Client: My target is a YHS domain-containing protein from Cocleimonas, possibly just one domain of it.

Target sequence: MAKPLAVSNILSQPGFTLSLTSLRNSLIFLIIMWIGSSVAYAANGINIDSSNGLAIHGYDPVAYFSDSKPVEGKQEYTLDYKGNKWAFASEKNKQAFVENPEAFIPQYGGHCAYAAGKNAIANTDPFAWTIHNKKLFLNYSIGTRELWLKDKEAHIASADGYWPSLMKQVP

Starting minibinder: QDYYDYDDDDDDDDEIDEMFEAYRRWRRRHGDKPPSPDDVMEFIDQMMRGKSTLEDFEEWLDRQQ

A model of the two together, with the target as the first chain:
């Protein structure tokens, strides 16, 4: 019981006075900051296919890196990650995602990288994919991917500029 | 002998920027009605395949509600 007495002595010293009102206001501020952080953390902007409830049309985000092709995920290998359901082609790919999700999540939440550079949210074709600087980019179509490739660094720079605002507009 | 450094990418991108600006103006007037950004992207695909023109997009947009 010696610890409570030591704390009491510190609080009694001159120059270290805390009022109950000041402590209450500090706690309210910390709660507001904590609530704000939780809300911001919950916003994620992932492209969810409304027909199956899966991110990026149910295609395996790891397979683009490991197999260099679009591969459909399977229902037996799904993961709920930050409120979004992801599907994988194998247990191995699911575990790779669990280990480092940000290495595999497509840029712009899996929305069209070309449209994002035009300040718009548009869907993607799983077959219209590119890995650039270890990041996965998806496009609305193969034709749109061809447009995007002609100047992809400029399109990326524009999309990176718009994405923080765009991501808040994703349902 | 002068030749323009032919930059088809910039010309296409400028037209597509104009399409998105026209679409955004239209959306501000019509709220939550179709078309969507996906419809604009589909139109861009058709233009790149030679199946439509920028004038067709403006007429199409005018015919929306």

Where is the site?

Consultant: Two binder helices cover a patch running from the target's Tyr114, Lys118 and Ala120 to Asn123, Tyr140, Thr144 and Leu147. Residues numbered above 100 are the target's; the rest are the binder's. All structures and binding effects here are computed, with nothing measured.

Client: What about asparagine in place of Asp9 and Asp45, with tyrosine in place of Asp38?

Consultant: Asp9 has no steady partner, Asp38 hydrogen-bonds to Asn123's backbone and meets Tyr140, and Asp45 bonds to Ser141 and Thr144. The predicted loss is large. No reliable pose emerges, perhaps because two polar anchors change together.

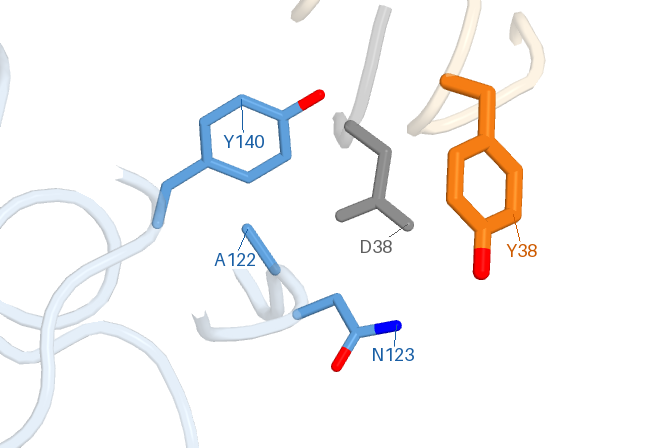
Tyrosine in place of Asp38, overlaid on the starting pose near Asn123 and Tyr140, with the old side chain gray, the new orange and target residues blue. Throughout, dashed lines are the polar contacts of just the one model drawn; the text goes by what most predictions agree on, which may be fewer bonds.

Client: And threonine in place of Asp9, with glutamate in place of Asp38?

Consultant: Again one residue is free and the other holds Asn123. This is expected to be a much weaker binder, with no dependable placement. Glutamate keeps the charge, so length may matter at 38, though Asp9 changes too.

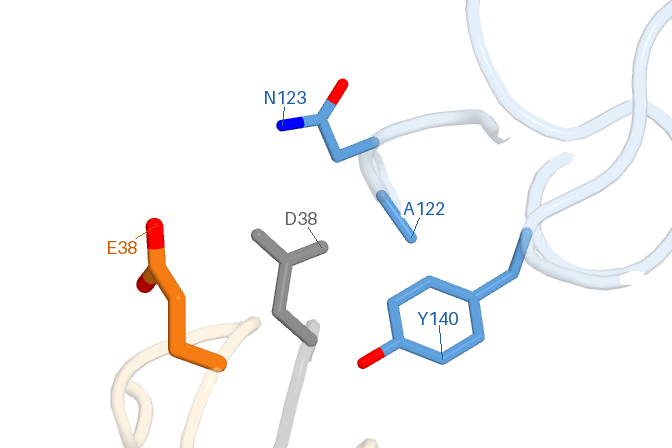
Glutamate in place of Asp38, overlaid on the starting pose near Asn123 and Tyr140.

Client: Asparagine in place of Asp13, and alanine in place of Pro37 and Met48?

Consultant: Asp13 bonds to Tyr114 and forms a salt bridge with Lys118; Pro37 touches Ile121, and Met48 touches Leu147. A predicted gain makes this the incumbent, the design to beat. Asn13 hydrogen-bonds to Lys118, Ala37 grazes residues 120–122, and Ala48 loses steady contact. These sparser contacts don't explain the gain.

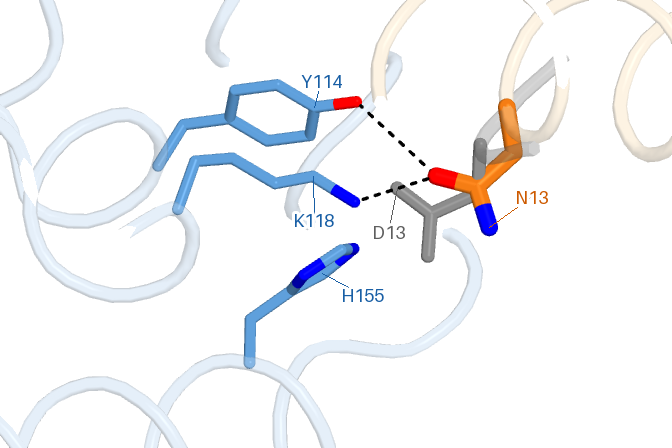
Asparagine in place of Asp13, near Tyr114 and Lys118.

Client: Glutamate in place of Phe20, asparagine in place of Asp38, glutamine in place of Glu42?

Consultant: Phe20 rests against Lys118 and Ala120, Asp38 holds Asn123, and Glu42 bonds to Tyr140. Predicted binding falls steeply, and the pose becomes uncertain. Losing the ring or either acid could be responsible.

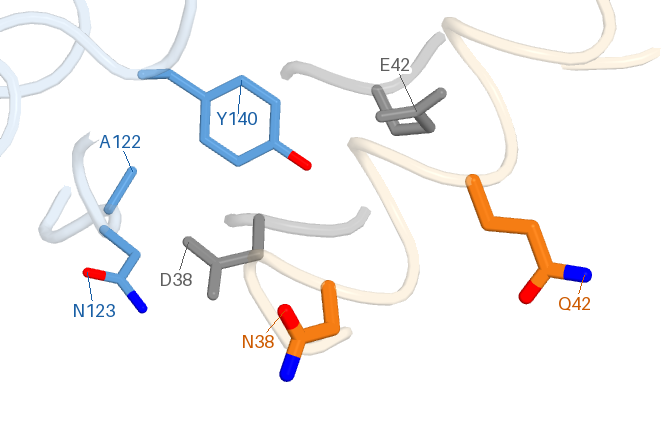
Asparagine and glutamine in place of Asp38 and Glu42, overlaid on the incumbent's pose near Asn123 and Tyr140.

Client: Tryptophan in place of Tyr23, aspartate in place of Glu42?

Consultant: Tyr23 has no regular contact, while Glu42 bonds to Tyr140. The design is expected to be a stronger binder and becomes the incumbent. Trp23 brushes Ala120, and Asp42 both bonds to and lies against Tyr140. The shorter acid may fit more snugly, though either swap could help.

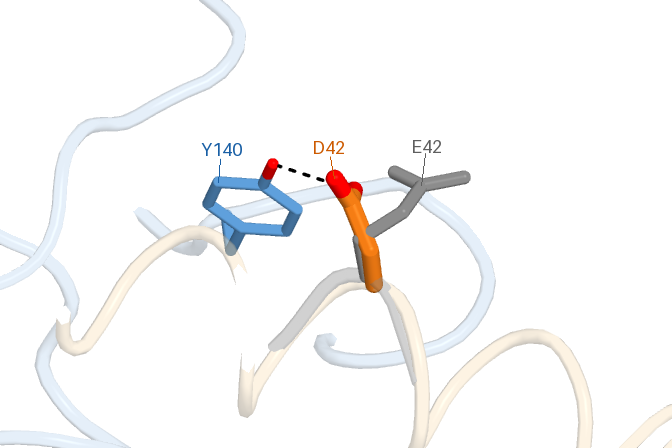
Aspartate in place of Glu42, beside Tyr140.

Client: Tyrosine in place of Phe20, tryptophan in place of Arg24, methionine in place of Asp42?

Consultant: Phe20 covers Lys118 and Ala120, Arg24 bonds to the backbone of Lys118 and Asn119, and Asp42 to Tyr140. The result is a predicted loss. Tyr20 keeps the ring's contacts, but Trp24 and Met42 only skim their partners, so the missing hydrogen bonds probably contribute.

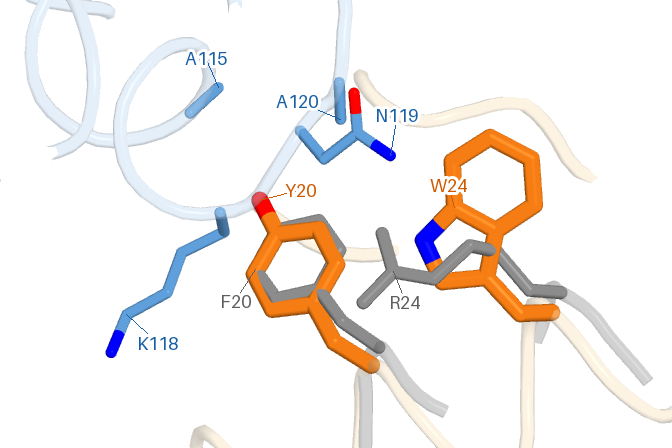
Tyrosine and tryptophan in place of Phe20 and Arg24, near Lys118, Asn119 and Ala120.

Client: Tryptophan in place of Phe20, glutamine in place of Asp45?

Consultant: Phe20 meets Lys118 and Ala120; Asp45 bridges Ser141 and Thr144. A far weaker binder is expected. Trp20 keeps both neighbors, but Gln45 holds only Ser141, the pose shifts, and Asn13 releases Lys118. Either larger side chain might displace the binder.

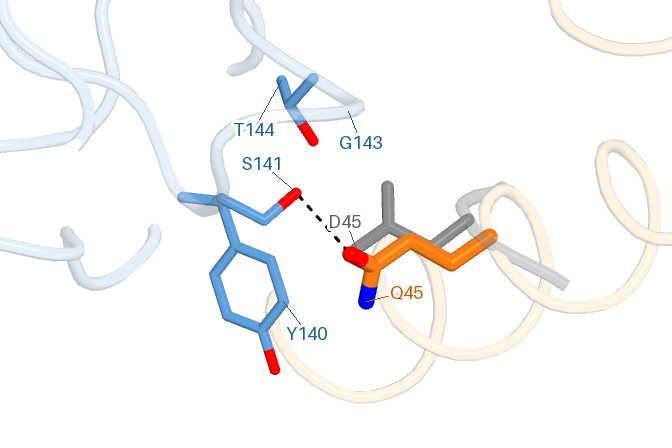
Glutamine in place of Asp45, near Ser141 and Thr144.

Client: Histidine in place of Phe20, leucine in place of Arg24?

Consultant: Together the old pair grips residues 118–120. This brings a large predicted loss. His20 retains only Lys118, which Leu24 scarcely reaches. Leucine's side chain cannot donate hydrogen bonds, and the smaller, polar ring probably suits Ala120 poorly.

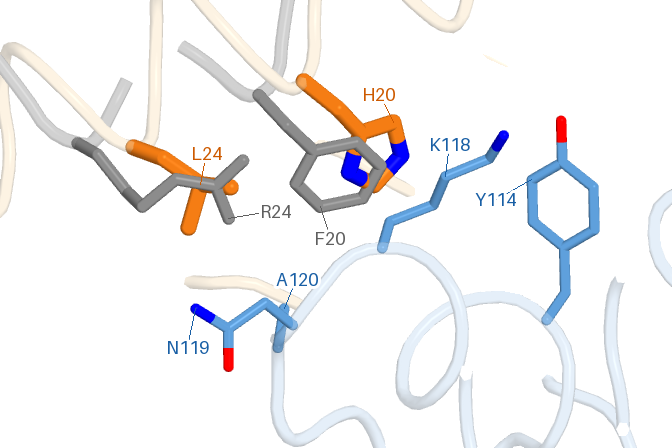
Histidine and leucine in place of Phe20 and Arg24, near Lys118, Asn119 and Ala120.

Client: Leucine in place of Asp12, tryptophan in place of Phe43?

Consultant: Neither old residue touches the target consistently. The pair yields a predicted gain and is carried forward. Leu12 lightly meets Leu147, Ala48 now rests against it too, and Trp43 has no steady contact. Nonpolar surroundings may suit Leu147, but neither swap is isolated.

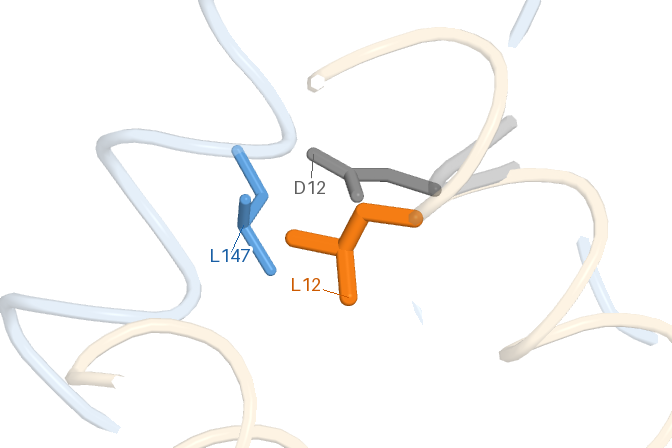
Leucine in place of Asp12, near Leu147.

Client: Phenylalanine in place of Ile16, glutamate in place of Phe20?

Consultant: Both touch Lys118, with Ile16 also against Tyr114 and Phe20 against Ala120. The design is expected to bind far more weakly. In a different pose, Phe16 meets Leu147 and Glu20 forms a salt bridge with Lys118, which apparently cannot replace the lost nonpolar fit.

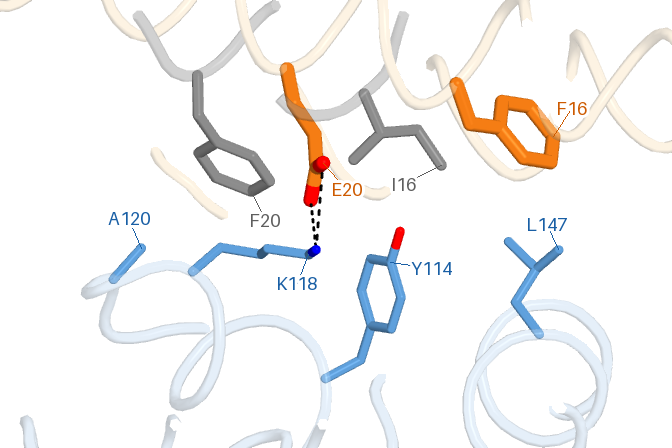
Phenylalanine and glutamate in place of Ile16 and Phe20, near Tyr114, Lys118, Ala120 and Leu147.

Client: Alanine in place of Tyr3, leucine in place of Ile16, tyrosine in place of Ile44?

Consultant: Tyr3 has no partner, Ile16 contacts Tyr114 and Lys118, and Ile44 grazes Leu147. Predicted binding is about level, so the incumbent stays. Leu16 keeps both contacts, and Tyr44 bonds to Tyr114 and presses against Leu147. However, Ala48 leaves Leu147 and Asp45 loses a bond to Thr144's backbone, so the effects may cancel.

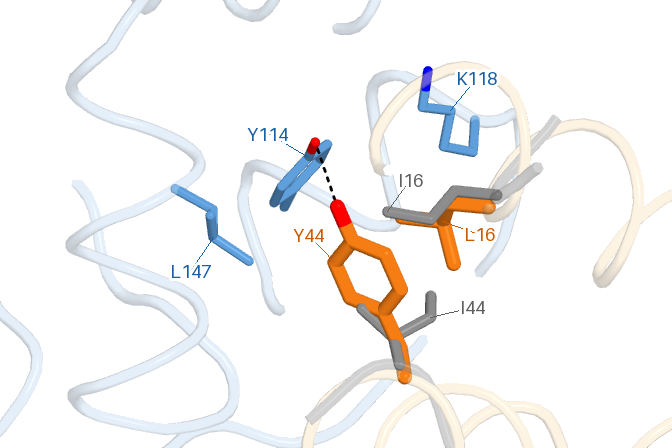
Leucine and tyrosine in place of Ile16 and Ile44, near Tyr114, Lys118 and Leu147.

Client: Tryptophan in place of Tyr3, glutamate in place of Phe20, serine in place of Asp45?

Consultant: Tyr3 is free, Phe20 covers Lys118 and Ala120, and Asp45 holds Ser141 and Thr144. Here the predicted loss is severe. Glu20 pairs with Lys118 but abandons Ala120, while Ser45 keeps both partners but misses Thr144's backbone. Both changes plausibly cost something.

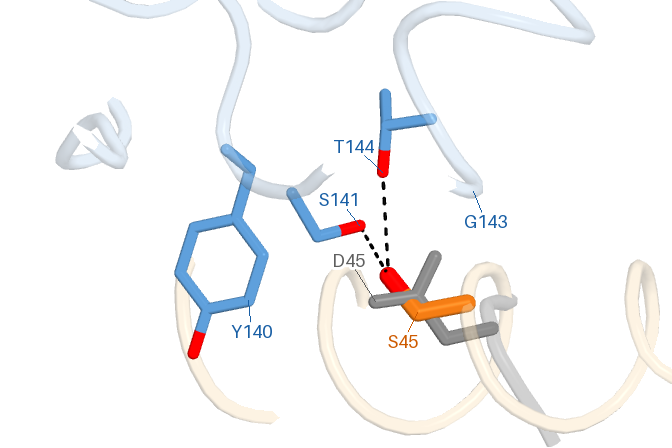
Serine in place of Asp45, near Ser141 and Thr144.

Client: Serine in place of Tyr3, leucine in place of Asp38?

Consultant: Only Asp38 engages the target, bonding to Asn123 and Tyr140. Expect a much weaker binder. Leu38 touches both, plus Ala122, but the hydrogen bonds vanish. As Ser3 contacts nothing steadily, position 38 is the likelier cause.

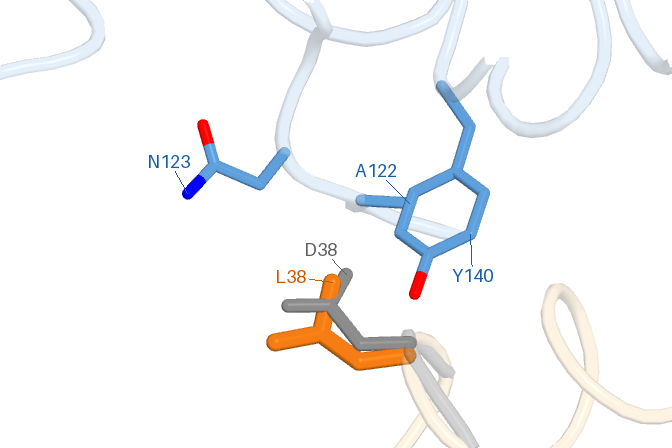
Leucine in place of Asp38, near Ala122, Asn123 and Tyr140.

Client: Glutamate in place of Asn13, phenylalanine in place of Lys51, alanine in place of Ser52?

Consultant: Asn13 bonds to Lys118; the two loop residues have no steady partners. The prediction is essentially unchanged, and the incumbent remains. Glu13 bonds to Tyr114 and forms a salt bridge with Lys118, while the loop stays uninvolved. Water may compete for those polar groups.

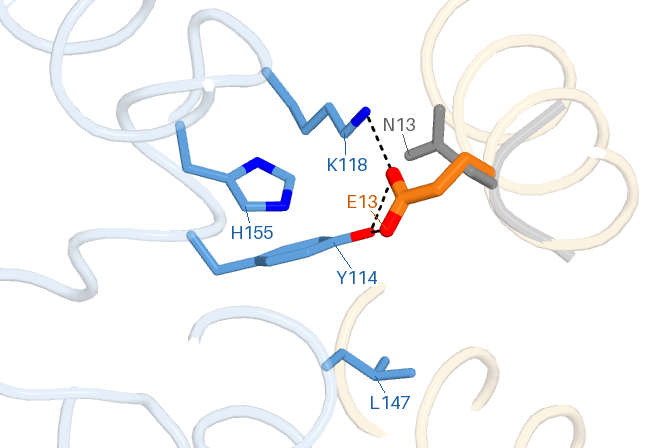
Glutamate in place of Asn13, near Tyr114 and Lys118.

Client: Leucine in place of Ile16, tyrosine in place of Phe20?

Consultant: The old pair spans Tyr114, Lys118 and Ala120. Predicted binding drops sharply. Tyr20 keeps its neighbors, but Leu16 only brushes Tyr114 and Leu147, and Asn13, Arg24 and Asp45 each lose a bond. Leucine was tolerated earlier, so the added hydroxyl, or the combination, is suspect.

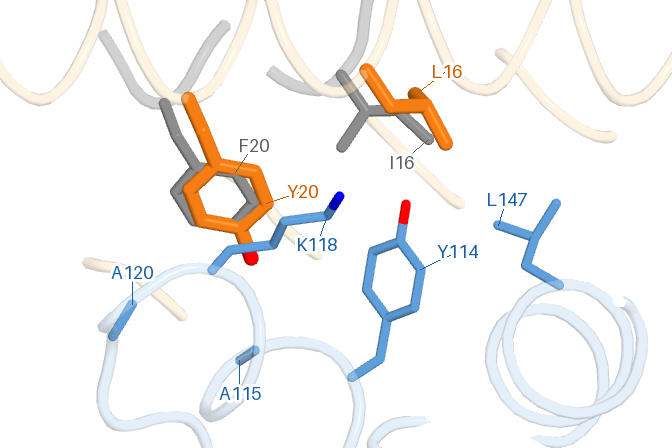
Leucine and tyrosine in place of Ile16 and Phe20, near Tyr114, Lys118 and Ala120.

Client: Histidine in place of Tyr3, glutamate in place of Asn13?

Consultant: Tyr3 is unengaged, and Asn13 holds Lys118. There is no real predicted change, so neither swap is kept. His3 stays free, and Glu13 again engages Tyr114 and Lys118, suggesting that charge here adds little.

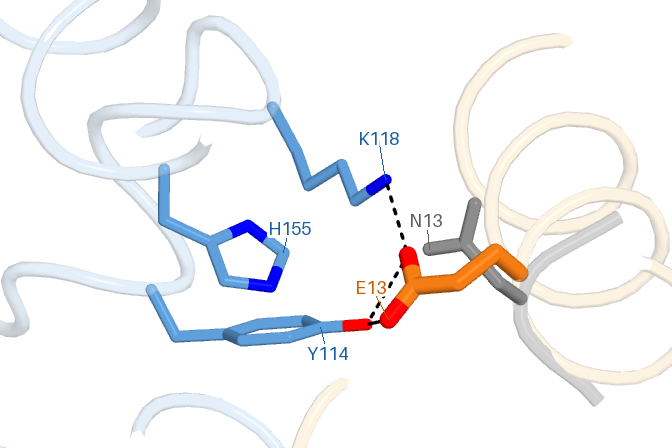
Glutamate in place of Asn13, beside Tyr114 and Lys118.

Client: Glutamine in place of Phe20, isoleucine in place of Trp23?

Consultant: Phe20 lies over Lys118 and Ala120, and Trp23 just reaches Ala120. This is expected to be a far weaker binder. Gln20 merely grazes Lys118, Ile23 loses contact, and Asn13 and Asp17 release Lys118. Removing both rings probably loosens the first helix.

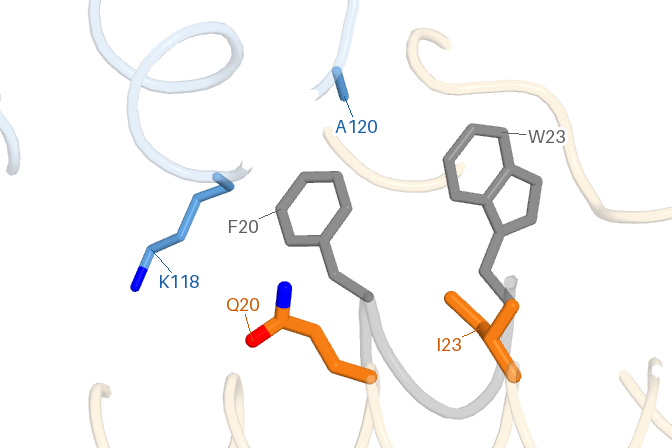
Glutamine and isoleucine in place of Phe20 and Trp23, near Lys118 and Ala120.

Client: Tyrosine in place of Arg24, leucine in place of Ala37?

Consultant: Arg24 bonds to the backbone of Lys118 and Asn119; Ala37 sits against Ala122. The predicted loss is substantial. Tyr24 bonds only to Asn119. Leu37 spreads across residues 120–122, while Asp38 loses its bond to Asn123, so the added bulk may pry that anchor away.

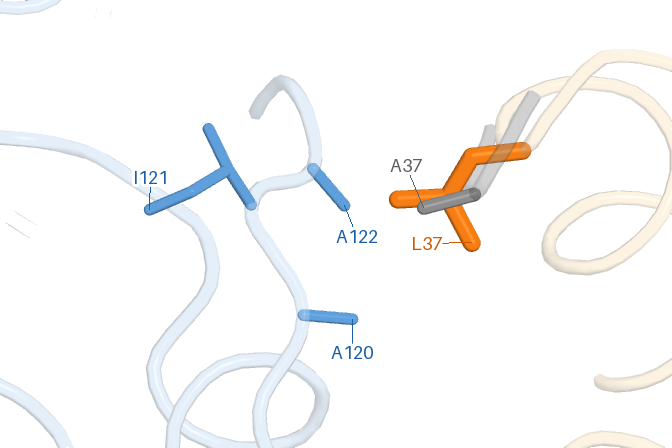
Leucine in place of Ala37, near Ala120, Ile121 and Ala122.

Client: Which design comes out best?

Consultant: The one carrying Leu12, Asn13, Trp23, Ala37, Asp42, Trp43 and Ala48. It is expected to be a much stronger binder than the start, with a confidently modelled interface where Asp9 also forms a salt bridge with Lys150.

Final sequence: QDYYDYDDDDDLNDEIDEMFEAWRRWRRRHGDKPPSADDVMDWIDQMARGKSTLEDFEEWLDRQQ

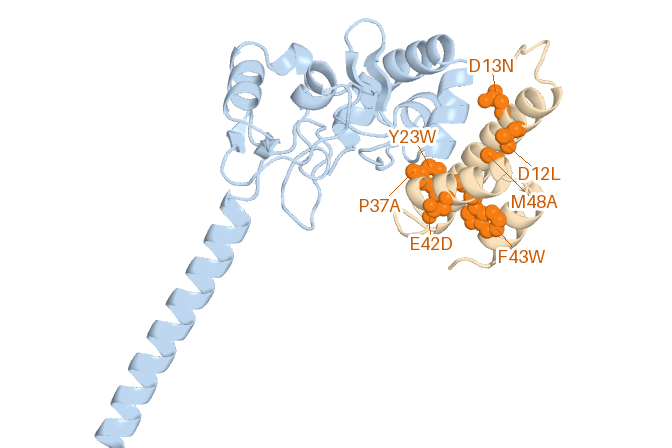
The final complex, with the target pale blue, the binder pale orange and side chains differing from the start as orange spheres.

Client: So what does this target want?

Consultant: On the first helix, the predictions favor an aliphatic residue at 16 against Tyr114, acidic Asp17 beside Lys118, phenylalanine at 20 over Lys118 and Ala120, and arginine at 24 for backbone hydrogen bonds. Position 13 accepts asparagine or glutamate. On the second, they favor a small residue at 37, nonpolar Met41 against Tyr140 and Thr144, and short acids: Asp38 for Asn123, Asp42 for Tyr140, and Asp45 for Ser141 and Thr144.

Avoid replacing Phe20, Arg24, Asp38 or Asp45, even with close relatives. Every design that does so shows a predicted loss, although the swaps come in groups, leaving individual contributions uncertain.